How does a small protein hold a surface that is greasy in one place and charged in the next? The target, a winged helix-turn-helix transcriptional regulator from Alphaproteobacteria, sets that problem. Its helices offer an exposed phenylalanine and a small nonpolar patch, with acids and arginines among them, and beside them runs a loop rich in proline and arginine. The binder is a nanobody, which must bury the greasy parts without stranding charge. Both the structures and the outcomes here come from a prediction model, not from measurement, and real binding may differ.

Target sequence: MTPKGVKAAEIASRIVAAVPDEKEFALLRKSWTVPILALTATPQRFSGIRSDLTTITDRALSASLVRLEEREWIKRDINMSERQPFPTYCAANTGIQINHAIDLRA
Starting nanobody, the first parent sequence: QVQLQESGGGLVQAGGSLRLSCAASGQTGRIVTMGWFRQAPGKEREFVALIDFVFGVPYYADSVQGRFTISRDNAETTVYLQMNSLKPEDTAVYYCAAEESSSSSSSTATYYWGQGTQVTVSS

Here is the predicted structure of the unmutated complex.
Amino acid sequence: MTPKGVKAAEIASRIVAAVPDEKEFALLRKSWTVPILALTATPQRFSGIRSDLTTITDRALSASLVRLEEREWIKRDINMSERQPFPTYCAANTGIQINHAIDLRA
Amino acid sequence: QVQLQESGGGLVQAGGSLRLSCAASGQTGRIVTMGWFRQAPGKEREFVALIDFVFGVPYYADSVQGRFTISRDNAETTVYLQMNSLKPEDTAVYYCAAEESSSSSSSTATYYWGQGTQVTVSS
């Protein structure tokens, strides 16, 4: 097994440990869940996520955010101190644990 | 592009009600959030109410909580602001604003602003 294969298996093991519930594991398997959680370690606007995930459609992003928010893996908030205080999305609860397990941004 | 047109402003007595409308036109299929801001003379523009189209959940500034209600009509991409129990301090120009899903990543995303509608609450 190559060094990259060992790291990938380790990341997968960390993610599985963060999501012990089989019902929640279905959300993890959705194609955009991990990419969205990786981008939302800090608050991100819809348009920022859309731009960073260049192949995602508006419909796919909307559906993904709804599913993630229903499980509280992402939280929606408004920063009222900004000049343009539109909603942002940030990983929360299990979503934070998955974000930490990825460690792909390093 | 998207154009926003506010309507429904005017003069009203304190304790009265007014309903603002904001109609979006153009390429509205990419709008993901709409809301209302206001600017009183000599003051900075402040947030009033916002509704995102993804969740349909409204947000309100503390100063209008319980008195104002934001709602939308999906069929025409229109948002409304029902303003009840109006106070003289609600006097301001009210601006409609919208966030587009395909905004630039370099700074603030592409946001559209209406020209504003005057609301004047007399005592």

Residues are numbered sequentially along each chain, not by an antibody scheme. On the target, Phe46, Asp58, Leu65, Val66 and Glu69 lie in helices, Arg76 and Tyr89 in strands, and Arg45 and the stretch from Arg83 to Pro87 in loops. Each edit below is made in the binder.

## Trial 1: p.Glu99Thr/p.Ser105Leu

Is the p.Glu99Thr/p.Ser105Leu variant predicted to strengthen or weaken binding to the target?

Result: Predicted to weaken it, by a large margin. Both positions are in CDR3. In the parent sequence, Glu99 hydrogen-bonds to target Ser47 and packs against Phe86, while Ser105 has no steady partner. The variant gets no reliable placement, so its new contacts cannot be read. Threonine is shorter than glutamate and uncharged, which may cost the Ser47 contact, but the two edits are not separated.

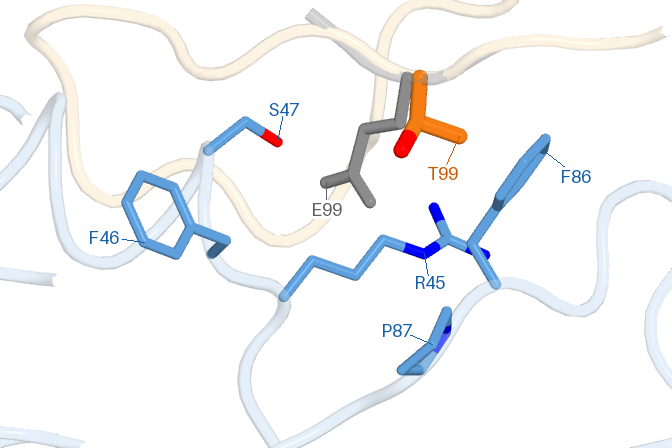
Binder edit p.Glu99Thr, with the old side chain in gray, the new one in orange and target residues Arg45, Phe46, Ser47, Phe86 and Pro87 in blue. These views use one predicted model apiece and draw its polar contacts as dashes; only those that persist from model to model count as bonds in the text.

## Trial 2: p.Asp52Gln

Could you kindly advise me whether p.Asp52Gln weakens or strengthens the grip of this binder on the target?

Result: It weakens the predicted grip, and greatly. Asp52, in CDR2, forms a salt bridge with target Arg76 and a hydrogen bond to Tyr89. Glutamine is polar but neutral, so the likely loss is the charge that pairs with Arg76. The model finds no trustworthy pose for the variant that could confirm this.

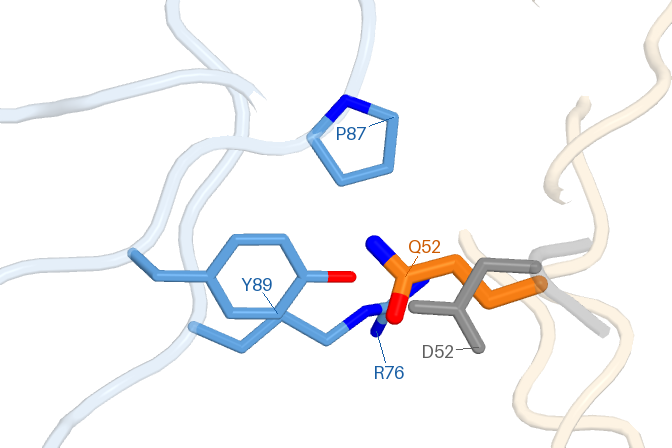
Binder edit p.Asp52Gln beside target residues Arg76, Pro87 and Tyr89.

## Trial 3: p.Tyr59Arg

How does p.Tyr59Arg alter the way the binder recognises the target?

Result: Recognition is predicted to worsen greatly. Tyr59, at the end of CDR2, hydrogen-bonds to target Arg76 and lies against Ile78. Arginine gives up the aromatic ring and brings a positive charge towards Arg76, so repulsion is a plausible cause. The variant's own pose is too uncertain to show it.

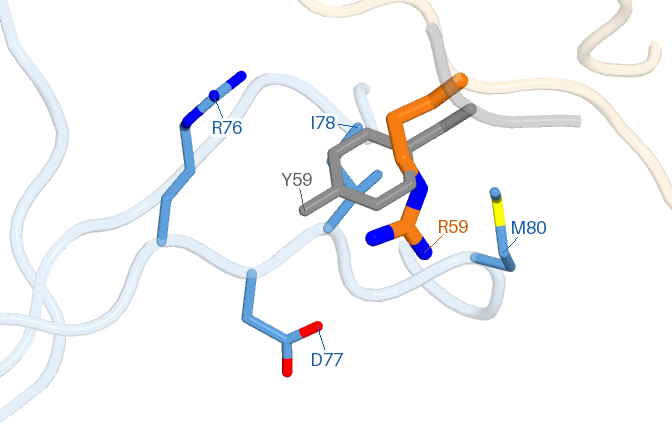
Binder edit p.Tyr59Arg beside target residues Arg76, Asp77, Ile78 and Met80.

## Trial 4: p.Thr108Lys/p.Thr110Tyr

Is it true, as my colleague thinks, that the p.Thr108Lys/p.Thr110Tyr variant binds the target more poorly than the parent sequence?

Result: No, it is predicted to bind more strongly, and both edits are carried forward. In CDR3, Thr110 has no steady contact. Tyr110 packs against target Gln84, and its side chain hydrogen-bonds to the backbone of Pro85. Lys108, like the threonine before it, makes only loose contact, near Arg45 and Gln84. The tyrosine's larger, aromatic surface probably helps, though the edits were made together and the lysine's share is unknown.

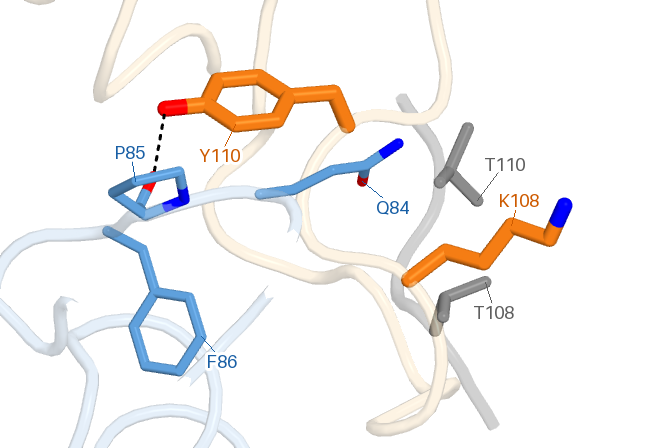
Binder edits p.Thr108Lys and p.Thr110Tyr beside target residues Gln84, Pro85 and Phe86.

## Trial 5: p.Tyr110His

The new tyrosine is now tested. Is the p.Tyr110His variant predicted to strengthen or weaken binding to the target?

Result: Neither; predicted binding stays about the same, and the parent sequence keeps Tyr110. His110 loses the contacts with target Gln84 and Pro85. Elsewhere, Asp52 gains a hydrogen bond to Tyr89, and Tyr59 gains packing on Asp77 and Pro87. Those gains may offset the loss.

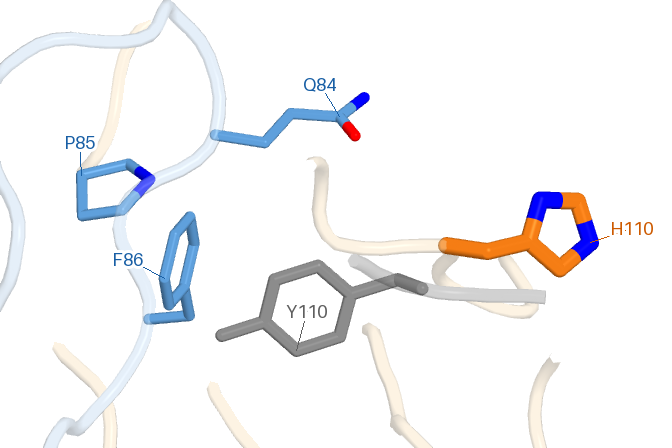
Binder edit p.Tyr110His beside target residues Gln84, Pro85 and Phe86.

## Trial 6: p.Val32Asp/p.Ser106Asn

Could you kindly advise me whether p.Val32Asp/p.Ser106Asn weakens or strengthens the grip of this binder on the target?

Result: It weakens the predicted grip by a wide margin. Val32, in CDR1, packs on target Phe46; Ser106, in CDR3, only brushes Arg45. A charged aspartate is a poor match for Phe46's nonpolar ring, which may explain much of the drop. With no dependable pose and two edits at once, that remains an inference.

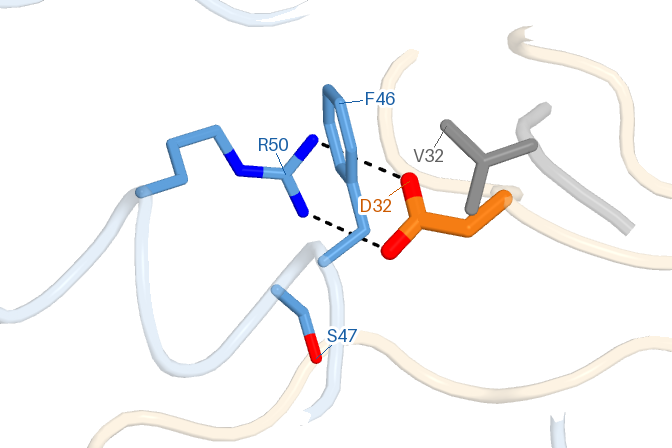
Binder edit p.Val32Asp beside target residues Phe46, Ser47 and Arg50.

## Trial 7: p.Tyr110Pro

How does p.Tyr110Pro alter the way the binder recognises the target?

Result: Recognition is predicted to worsen. Tyr110 packs on target Gln84 and bonds through its side chain to the Pro85 backbone. Proline can do neither in the same way, but histidine also gave up these contacts at little cost. Proline's rigidity is therefore the likelier problem, although the variant's position is not predicted with confidence.

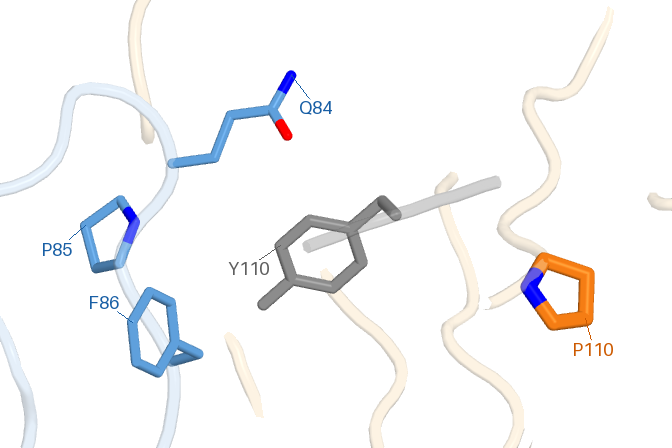
Binder edit p.Tyr110Pro beside target residues Gln84, Pro85 and Phe86.

## Trial 8: p.Val32Phe/p.Asp52Val

Is it true, as my colleague thinks, that the p.Val32Phe/p.Asp52Val variant binds more poorly than the parent sequence?

Result: Yes, your colleague is right, as far as the model can tell, and the predicted loss is large. Val32 packs on target Phe46, and Asp52 now rests against Pro87. Valine removes the acid at position 52, as glutamine did, and this shared loss of charge is a reasonable suspect. Phenylalanine's extra bulk at position 32 could also contribute; the trial cannot separate them, and no firm pose emerges.

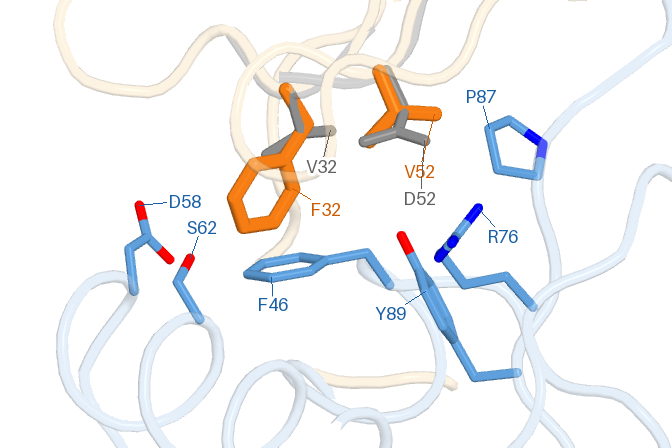
Binder edits p.Val32Phe and p.Asp52Val beside target residues Phe46, Asp58, Ser62, Arg76, Pro87 and Tyr89.

## Trial 9: p.Ser101Asp/p.Ser106Gly

Is the p.Ser101Asp/p.Ser106Gly variant predicted to strengthen or weaken binding to the target?

Result: Predicted to weaken it greatly. Ser101, in CDR3, sits against target Phe46 and hydrogen-bonds to Asp58, whereas Ser106 has only a loose contact with Arg45. Aspartate puts a larger, charged group where a small, neutral one fits, a probable source of trouble. The glycine may matter too, and the variant's contacts cannot be read.

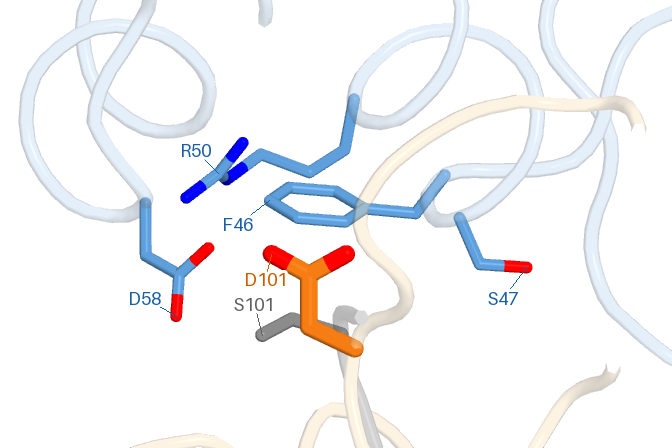
Binder edit p.Ser101Asp beside target residues Phe46, Ser47, Arg50 and Asp58.

## Trial 10: p.Ala109Tyr

Could you kindly advise me whether p.Ala109Tyr weakens or strengthens the grip of this binder on the target?

Result: It strengthens the predicted grip, and Tyr109 joins the parent sequence. Ala109, in CDR3, packs on target Phe86 and bonds through its backbone to Gln84. Tyr109 packs on Gln84 instead, while neighbouring Tyr110 takes over both the backbone bond to Gln84 and the packing on Phe86. Ser107 gains a backbone bond to Arg45, and Leu50 loses its contact with Pro85. The larger aromatic side chain probably lets CDR3 cover more of the loop.

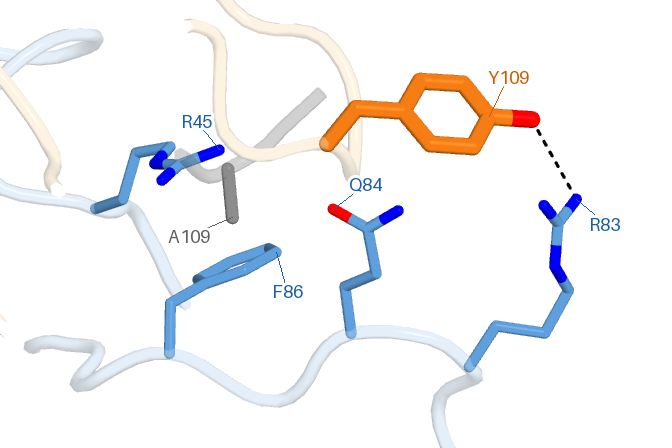
Binder edit p.Ala109Tyr beside target residues Arg45, Arg83, Gln84 and Phe86.

## Trial 11: p.Phe55Glu

How does p.Phe55Glu alter the way the binder recognises the target?

Result: Recognition is predicted to worsen greatly. Phe55, in CDR2, packs on target Leu65, Val66, Glu69, Arg76 and Tyr89. Glutamate replaces a nonpolar ring with a charged group, a poor fit for Leu65 and Val66. That is the likely reason, though the model offers no secure pose.

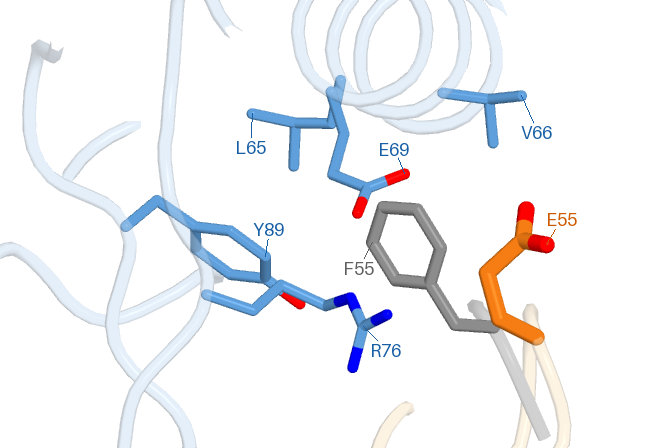
Binder edit p.Phe55Glu beside target residues Leu65, Val66, Glu69, Arg76 and Tyr89.

## Trial 12: p.Arg30Leu/p.Val57Lys

Is it true, as my colleague thinks, that the p.Arg30Leu/p.Val57Lys variant binds more poorly than the parent sequence?

Result: Yes, that agrees with the prediction. Arg30, in CDR1, has a salt bridge with target Asp58, despite Arg50 nearby. Leu30 keeps only packing and a backbone hydrogen bond there. In CDR2, Lys57 still packs on Arg76 but now sets like charge beside it. Asp52 regains its salt bridge with Arg76, while Tyr110 loses its contacts with Gln84 and Pro85. Poorer charge pairing is a fair explanation, but the edits cannot be judged singly.

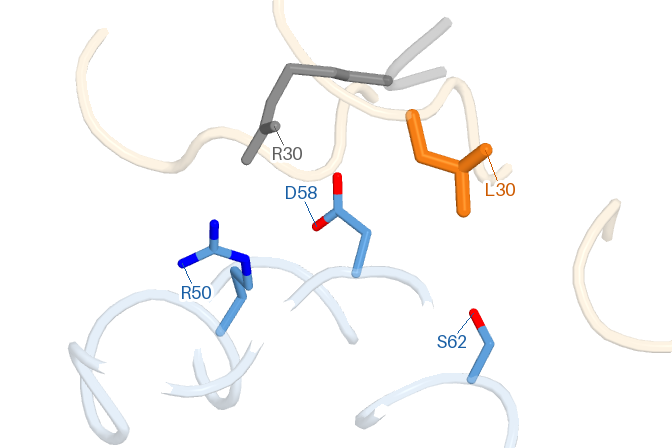
Binder edit p.Arg30Leu beside target residues Arg50, Asp58 and Ser62.

## Trial 13: p.Tyr110Phe

Tyrosine and phenylalanine differ by one hydroxyl group. Is the p.Tyr110Phe variant predicted to strengthen or weaken binding to the target?

Result: Predicted to weaken it, and by a large margin. Phe110 keeps its backbone bond to target Gln84 and its packing on Gln84 and Phe86. It loses the side-chain hydrogen bond to the Pro85 backbone and the packing on Pro85. The missing hydroxyl may matter in this parent sequence, but histidine lost the same bond at little cost before Tyr109 was present. The contacts do not fully explain so large a drop.

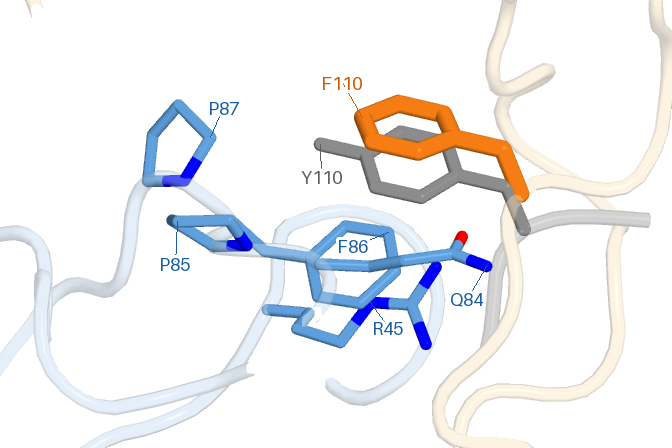
Binder edit p.Tyr110Phe beside target residues Arg45, Gln84, Pro85, Phe86 and Pro87.

## Trial 14: p.Leu50Phe/p.Ser101Arg

Could you kindly advise me whether p.Leu50Phe/p.Ser101Arg weakens or strengthens the grip of this binder on the target?

Result: It weakens the predicted grip greatly. Leu50, in CDR2, packs on target Ile78 and Pro87; Ser101 touches Phe46 and hydrogen-bonds to Asp58. Arginine's charge is opposite to Asp58's, so attraction alone does not rescue the variant. Both new side chains are larger, and crowding is the simplest guess. No clear pose is available to test it or to divide the blame.

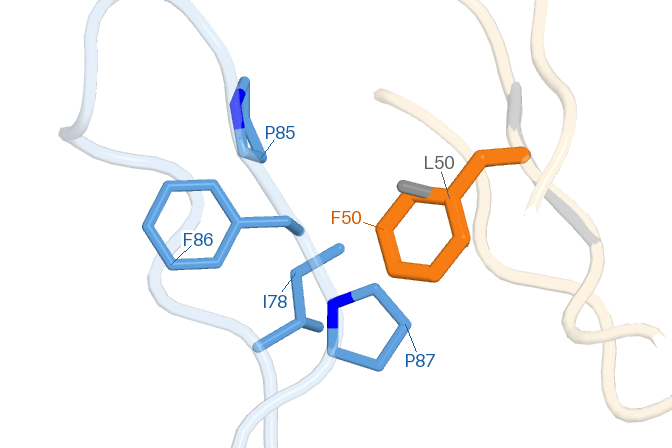
Binder edit p.Leu50Phe beside target residues Ile78, Pro85, Phe86 and Pro87.

## Trial 15: p.Ser105Pro

How does p.Ser105Pro alter the way the binder recognises the target?

Result: Recognition is predicted to improve, and Pro105 enters the parent sequence. Ser105, in CDR3, merely grazes target Ser47. Pro105 packs on Gly48 and makes a backbone hydrogen bond to Arg45, while Asp52 gains a hydrogen bond to Tyr89. Proline's nonpolar, rigid ring may steady this part of the loop.

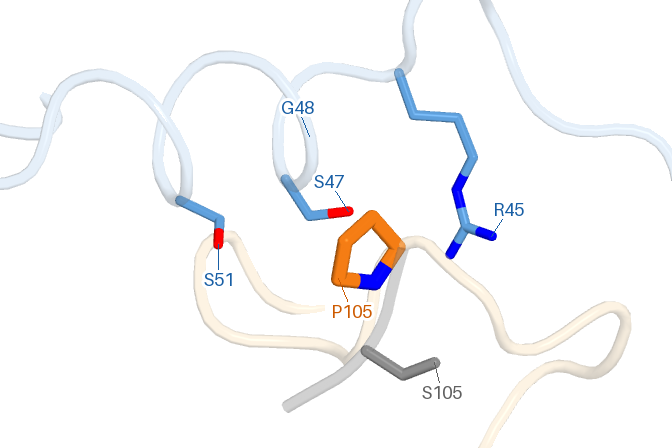
Binder edit p.Ser105Pro beside target residues Arg45, Ser47, Gly48 and Ser51.

## Trial 16: p.Tyr59Ala

Is it true, as my colleague thinks, that the p.Tyr59Ala variant binds more poorly than the parent sequence?

Result: Yes, the model sides with your colleague. Ala59 still touches target Ile78, but with a much smaller side chain, and that lost surface probably counts. Nearby, Asp52 exchanges its hydrogen bond to Tyr89 for a salt bridge with Arg76, and Val54 shifts from Ser62 to Leu65. These new contacts do not make up the predicted loss.

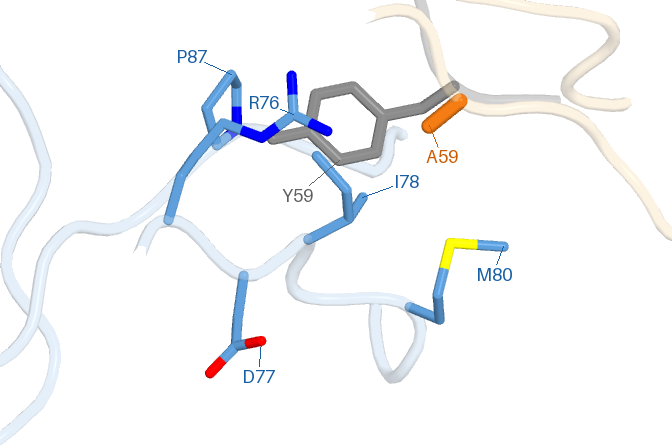
Binder edit p.Tyr59Ala beside target residues Arg76, Asp77, Ile78, Met80 and Pro87.

## Trial 17: p.Phe55Leu/p.Val57Thr

Is the p.Phe55Leu/p.Val57Thr variant predicted to strengthen or weaken binding to the target?

Result: Predicted to weaken it greatly. Leu55 keeps its packing on target Val66, Glu69 and Arg76 but loses Leu65 and Tyr89. Thr57 still packs on Arg76 and adds a hydrogen bond to it. Leucine is nonpolar but smaller than phenylalanine and not aromatic, so the lost ring is the likelier cause, though the paired edits leave some doubt.

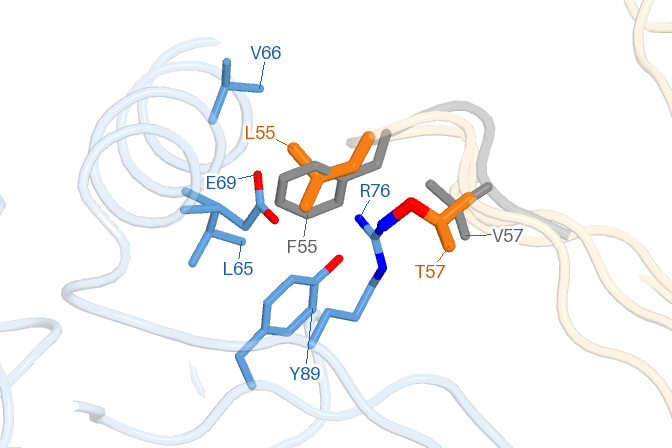
Binder edits p.Phe55Leu and p.Val57Thr beside target residues Leu65, Val66, Glu69, Arg76 and Tyr89.

## What the target asks for

The best design overall is the parent sequence left after the last trial: the starting nanobody with p.Ser105Pro, p.Thr108Lys, p.Ala109Tyr and p.Thr110Tyr. It is predicted to bind far better than the start.

Final sequence: QVQLQESGGGLVQAGGSLRLSCAASGQTGRIVTMGWFRQAPGKEREFVALIDFVFGVPYYADSVQGRFTISRDNAETTVYLQMNSLKPEDTAVYYCAAEESSSSPSSKYYYYWGQGTQVTVSS

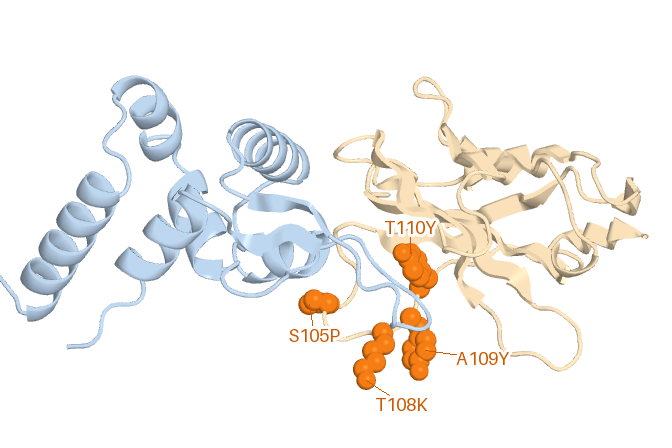
The whole final complex, with the target in pale blue, the binder in pale orange and the side chains that differ from the start as orange spheres.

What, then, do the predictions favor? At position 55, a large aromatic side chain to cover Leu65, Val66 and Tyr89: glutamate fails alone, and leucine fails in a pair. At position 59, tyrosine over arginine or alanine, beside Ile78. At position 52, an acid near Arg76 and Tyr89; its exact partner shifts between models, but neutral replacements fare badly.

Around Phe46, the evidence favors a modest nonpolar residue at 32 and a small, neutral one at 101, although every alternative there was tested in a pair. Glu99 also looks worth keeping, with the same caution.

Against the loop from Gln84 to Phe86, tyrosines at 109 and 110 serve well, and proline suits 105 but not 110. The value of Tyr110's hydroxyl seems to depend on its neighbours. What should be avoided? Charge set against the greasy patches, extra positive charge near Arg76, and added bulk where the fit is already close.